The target is an anti-sigma factor antagonist from Actinomycetota, possibly a single domain of the full protein. The site is a largely helical surface that mixes nonpolar patches with charged and polar side chains. The binder is an antibody Fv, numbered sequentially along each chain rather than by an antibody scheme.

Target sequence: MFEIRAEPAGDGVVVVRPAGEVDLTVSRAFEQALLDLAGAHAAPRIIVDLEQLYFLDSSGVHALIRGYHAANQAGGSLVVRNATGVVARVLQITGVAEALGLTAVAETEEHRKGA

Starting design: VH: EVKLEESGGGLVQPGGSMKLSCAASGFIFRLAEIDWVRQSPEKGLEWVAEIIQVPPSSAIHYAESVKGRFTVSRDDSKSSVYLQMNSLRAEDTGIYYCSGSNLSYWGQGTLVTVSA VL: QVVLTQSPGIMSASPGEKVTITCSASSSDYFIYWFQQKPGTSPKLWIYSNRNLASGVPARFRGSGSGTSYSLTISRMEAEDAATYYCQQYDYDSWTFGGGTKLEIK

All structures and effects here are computed, and none has been confirmed by experiment. Each mutant is built on and compared with the working design, the best one so far.

What happens with serine in place of light-chain Asp29 and glutamate in place of light-chain Asp91?

Result: The pair is expected to hurt badly. Asp91 in CDR-L3 forms a salt bridge with target Arg28, while Asp29 in CDR-L1 only grazes target Gln32. Glutamate keeps the charge but reaches farther, which may spoil the fit. The mutant cannot be placed reliably, so the cause stays open.

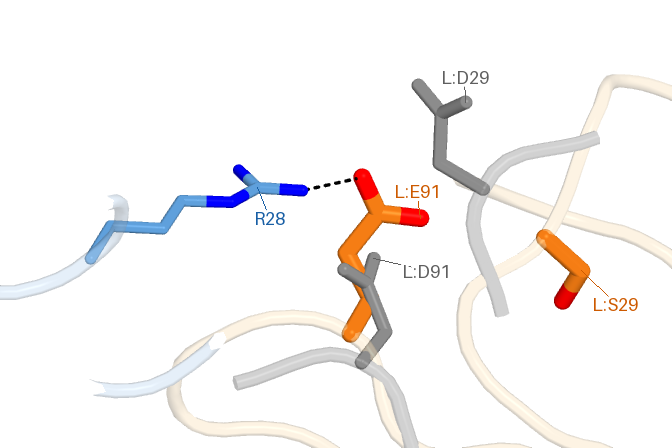
Light-chain Asp29 to serine and Asp91 to glutamate near target Arg28, with old side chains gray, new ones orange and target residues blue. In every panel, a dashed line is a polar contact in that particular model; some don't hold up in repeat predictions, and the text doesn't count them.

How does glycine fare in place of light-chain Tyr92?

Result: No real change is expected. The tyrosine hydrogen-bonds to target Ser27 and lies against Arg28 and Glu31, which glycine hardly reaches. Light-chain Asp93 gains a salt bridge with target Arg28, perhaps offsetting the loss. Tyr92 stays.

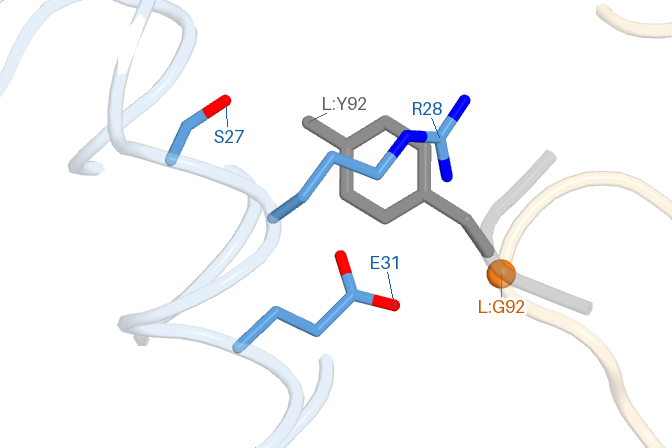
Light-chain Tyr92 to glycine, beside target Ser27, Arg28 and Glu31.

What about leucine in place of heavy-chain Glu33, with histidine in place of light-chain Tyr30?

Result: This mutant is expected to help and becomes the working design. Leucine in CDR-H1 gives up a salt bridge to target Arg66 but still rests against Arg66 and His69. Histidine loses the tyrosine's faint touch on target Arg28, and heavy-chain Ile52 gains contact with target His62. Arg66 already has heavy-chain Glu50 as a partner at the start, so a second acid may be dispensable, though neither swap is tested alone.

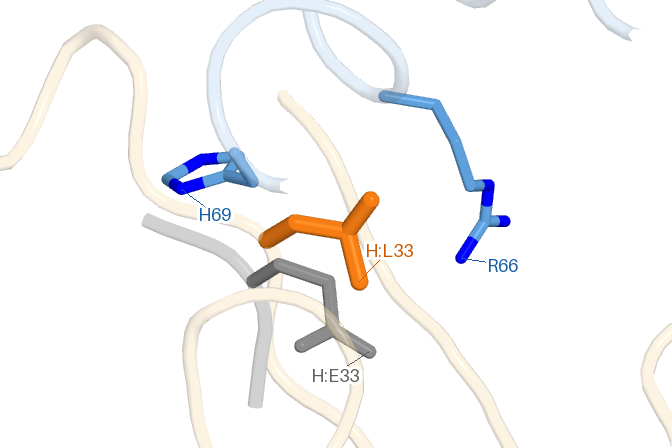
Heavy-chain Glu33 to leucine, beside target Arg66 and His69.

Does isoleucine in place of heavy-chain Leu31 matter?

Result: It is expected to help, and it is carried forward. Both isomers nestle against target Ile65, Tyr68 and Ala99 and make a backbone hydrogen bond to His69. Isoleucine drops the contact with target Val96, and contacts around target Gln73 rearrange. Branching nearer the backbone may suit this nonpolar patch, but the contacts alone do not explain the gain.

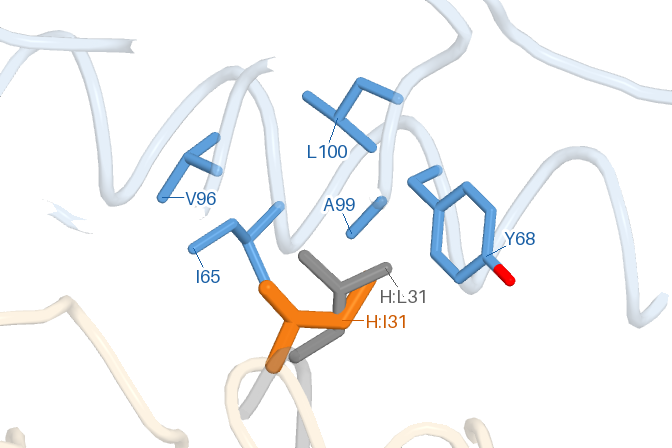
Heavy-chain Leu31 to isoleucine, among target Ile65, Tyr68, Val96 and Ala99.

What follows from leucine in place of heavy-chain Ile31 and tryptophan in place of light-chain Tyr48?

Result: Together they are expected to hurt severely. Framework residue Tyr48 touches target Ala74 and hydrogen-bonds to its backbone. The larger tryptophan loses that bond and lies against target Ala38, Gly39, Ala70 and Gln73. The binder shifts, and residue 31 trades target Ile65 for Val96. Leucine has already proved the poorer choice there, so tryptophan cannot take all the blame.

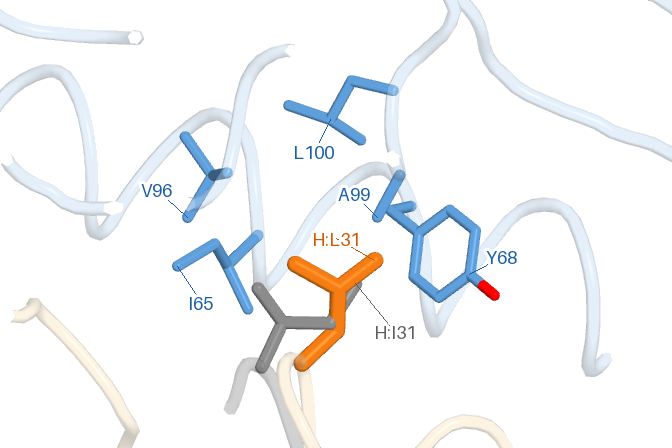
Heavy-chain Ile31 to leucine, among target Ile65, Tyr68, Val96 and Ala99.

What does alanine do in place of heavy-chain Ser101?

Result: The swap is expected to hurt. This CDR-H3 serine hydrogen-bonds to target His69, whereas alanine only brushes His69 and Gln73. Neighbouring residues gain hydrogen bonds, but these apparently do not make up for the looser hold on His69.

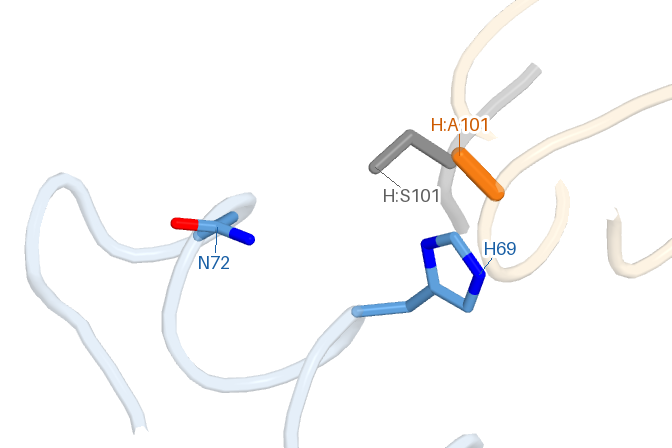
Heavy-chain Ser101 to alanine, beside target His69 and Asn72.

And glycine in place of heavy-chain Ala59, with asparagine in place of light-chain Asp93?

Result: The expected effect is neutral, and neither swap is kept. Residue 59 in CDR-H2 skims target His62 either way. Residue 93 exchanges a salt bridge with target Arg28 for a hydrogen bond to Arg66, so one polar contact may stand in for another.

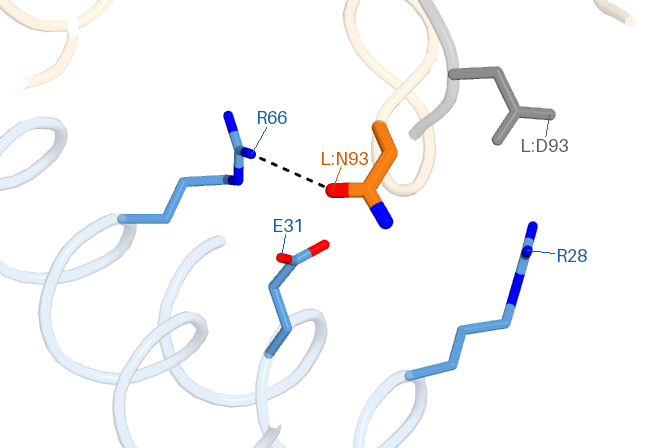
Light-chain Asp93 to asparagine, near target Arg28, Glu31 and Arg66.

How about phenylalanine in place of heavy-chain Ile52 and leucine in place of light-chain Tyr90?

Result: This combination is expected to hurt greatly. Ile52 sits against target His62, Ile65 and Arg66, while the bulkier ring meets Val61, Ile65 and Val96 in a shifted pose. Leucine at 90 still touches target Arg66 but loses the tyrosine's hydrogen bonds to Glu31 and Arg66 and its contact with Leu35. Crowding, the missing hydroxyl or both could be responsible.

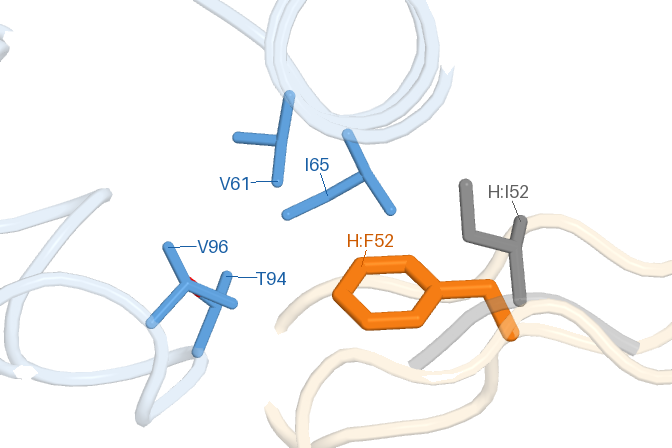
Heavy-chain Ile52 to phenylalanine, with the old binder laid onto the new pose, near target Val61, Ile65 and Val96.

What comes of threonine in place of heavy-chain Ser101 and tyrosine in place of light-chain Trp95?

Result: These swaps are expected to help, and both join the working design. Threonine exchanges serine's hydrogen bond to target His69 for close contact with His69 and Asn72, plausibly through its extra methyl group. In CDR-L3, tryptophan scarcely meets target Arg66, but tyrosine hydrogen-bonds to it. Light-chain Tyr92 also gains a hydrogen bond to target Gln32. Either swap may supply the benefit.

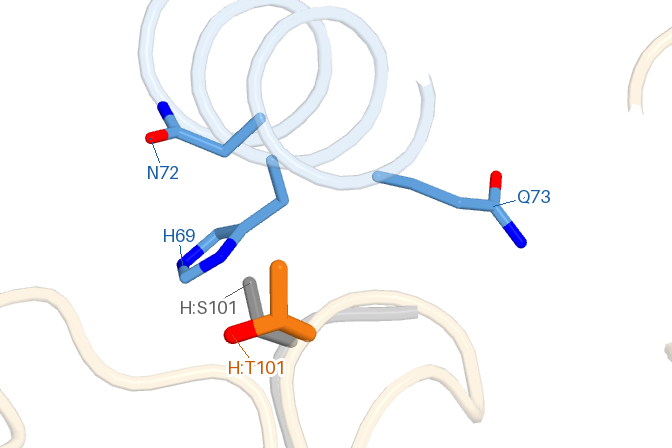
Heavy-chain Ser101 to threonine, beside target His69, Asn72 and Gln73.

How does leucine do in place of heavy-chain Val54?

Result: It is expected to hurt. Both side chains touch target Val61, His62 and Ile65, but heavy-chain Ile52, Pro55 and Arg30 lose contacts with target Arg66, Val96 and Glu98, respectively. The extra carbon may nudge those residues out of position.

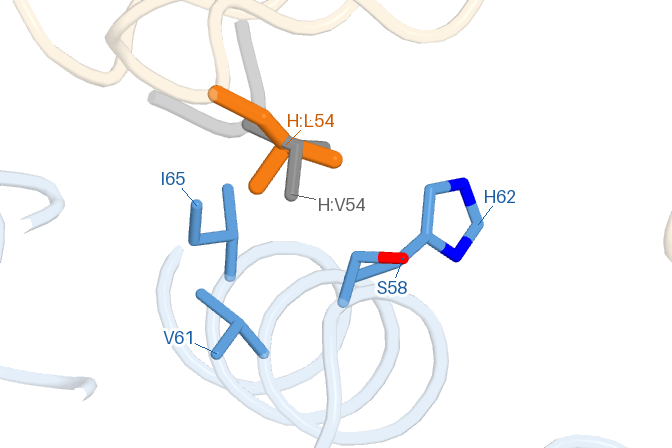
Heavy-chain Val54 to leucine, beside target Val61, His62 and Ile65.

What changes with methionine in place of light-chain Phe31?

Result: Little difference is expected, and Phe31 remains. The CDR-L1 ring covers target Asp36 and Gly39, while methionine covers Leu35 and Asp36. A flexible nonpolar chain seems to serve as well as a ring here.

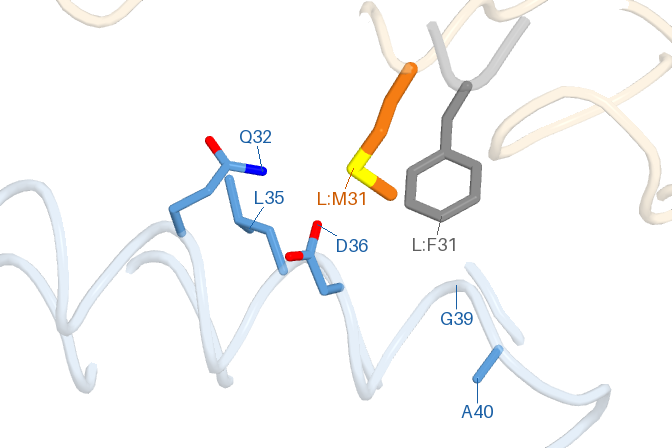
Light-chain Phe31 to methionine, near target Leu35, Asp36 and Gly39.

And with leucine in place of light-chain Asn52?

Result: The mutant is expected neither to help nor to hurt, so it is set aside. This CDR-L2 position moves its contact from target Ala42 to His41, in a loop that seems to accept either a polar or a nonpolar neighbour.

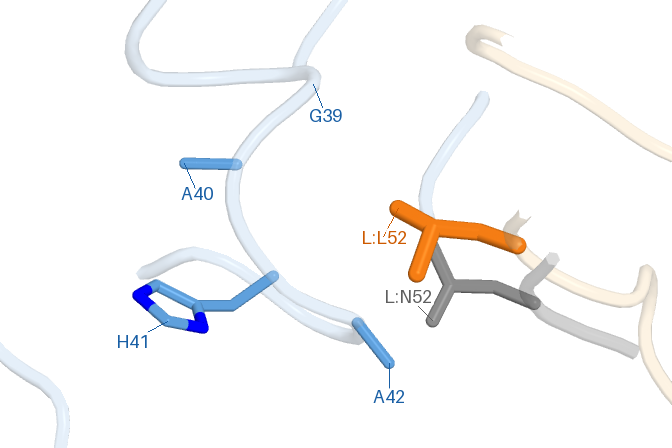
Light-chain Asn52 to leucine, near target His41 and Ala42.

What about asparagine in place of heavy-chain Ala32?

Result: This single swap is expected to hurt heavily. Alanine makes only glancing contact with target His69, but it lies between heavy-chain Ile31 and Leu33, which both grip the target. A larger polar group may distort CDR-H1. With no dependable pose for the mutant, that remains a guess.

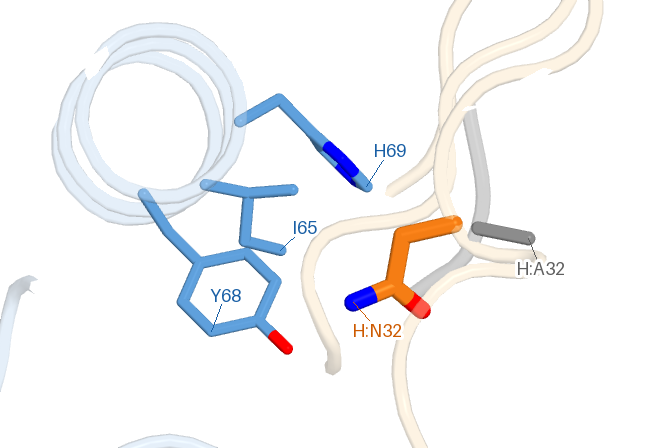
Heavy-chain Ala32 to asparagine, with the mutant laid onto the earlier pose, near target Ile65, Tyr68 and His69.

What is the effect of aspartate in place of heavy-chain Ser104 and leucine in place of light-chain Tyr33?

Result: The pair is expected to hurt a great deal. Around target Gln73, aspartate presses closer than serine does, while leucine all but loses the tyrosine's contact. Heavy-chain Val54 also lets go of target Ile65. Placing a charge here may be costly, as may removing the ring, and the two effects cannot be separated.

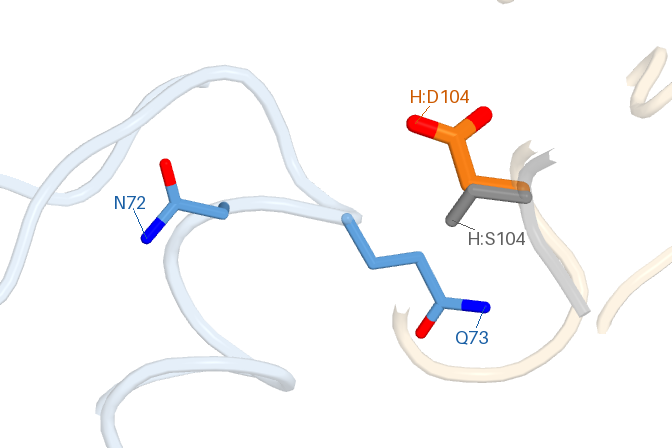
Heavy-chain Ser104 to aspartate, beside target Asn72 and Gln73.

What happens with histidine in place of heavy-chain Ile31 and aspartate in place of light-chain Tyr90?

Result: The mutant is expected to hurt sharply. It yields no trustworthy pose, so its contacts are unknown. A polar ring probably suits the patch of target Ile65, Tyr68 and Ala99 poorly. Likewise, a short acid is unlikely to span target Glu31, Leu35 and Arg66 as tyrosine does, and Glu31 could repel it.

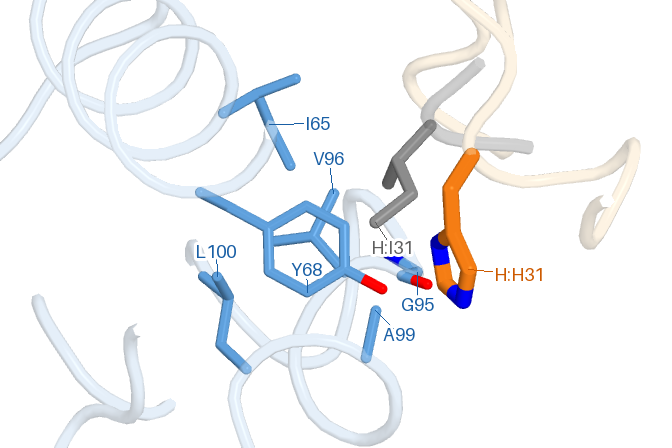
Heavy-chain Ile31 to histidine, among target Ile65, Tyr68 and Ala99.

How does lysine fare in place of heavy-chain Thr101?

Result: Lysine is expected to hurt badly. Threonine's snug contact with target His69 and Asn72 gives way to a light touch on His69 and Gln73. Heavy-chain Leu33 loses its backbone hydrogen bond to target His69, and heavy-chain Arg30 its salt bridge to target Glu98. Taken with the alanine result, this suggests the position needs a compact side chain that still engages His69.

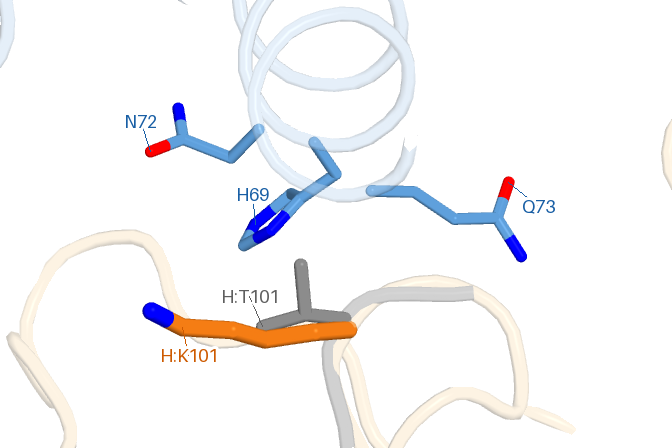
Heavy-chain Thr101 to lysine, beside target His69, Asn72 and Gln73.

What do glycine in place of heavy-chain Arg30 and serine in place of light-chain Tyr92 bring?

Result: They are expected to hurt. Glycine forfeits the arginine's salt bridge with target Glu98 and its hydrogen bond to the Gly95 backbone. Serine loses the hydrogen bond to target Gln32 and most of the contact with Arg28. The earlier tolerance of glycine at 92 points toward Arg30 as the cause, but Tyr92 has changed partners since then.

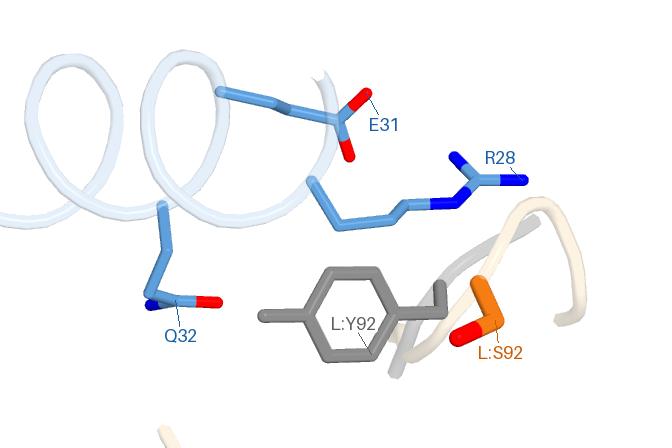
Light-chain Tyr92 to serine, near target Arg28, Glu31 and Gln32.

The best design overall carries heavy-chain Ile31, Leu33 and Thr101 with light-chain His30 and Tyr95. It is predicted to be far better than the start, and its modelled interface is confident.

Final design: VH: EVKLEESGGGLVQPGGSMKLSCAASGFIFRIALIDWVRQSPEKGLEWVAEIIQVPPSSAIHYAESVKGRFTVSRDDSKSSVYLQMNSLRAEDTGIYYCSGTNLSYWGQGTLVTVSA VL: QVVLTQSPGIMSASPGEKVTITCSASSSDHFIYWFQQKPGTSPKLWIYSNRNLASGVPARFRGSGSGTSYSLTISRMEAEDAATYYCQQYDYDSYTFGGGTKLEIK

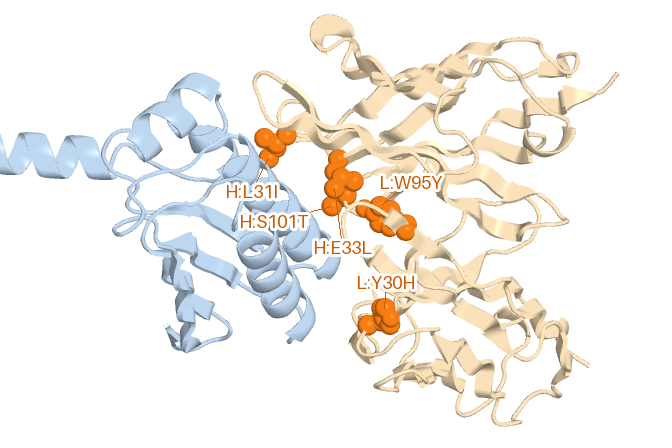
The final complex, with the target pale blue, the binder pale orange and side chains that differ from the start as orange spheres.

For this target, the predictions favor compact nonpolar side chains along the patch from Val61 to Tyr68 and on to Val96 and Ala99. Heavy-chain Ile31 and Val54 each outdo leucine there, alongside Ile52 and Pro55. Around target His69, the favored heavy-chain arrangement is leucine at 33, a small alanine at 32 and threonine at 101.

The favored design surrounds target Arg66 with acids, heavy-chain Glu50 and light-chain Asp93, and with hydrogen-bonding tyrosines at light-chain 90 and 95. Heavy-chain Arg30 pairs with target Glu98, while light-chain Tyr33 and Tyr48 hold target Gln73 and Ala74. Light-chain positions 31 and 52 appear more forgiving.

The predictions argue against asparagine at heavy-chain 32, extra length at 54, and either alanine or lysine at 101. They also caution against replacing heavy-chain Arg30 or Ile52, or light-chain Tyr33, Tyr48, Tyr90 or Asp91, although that evidence comes only from paired swaps.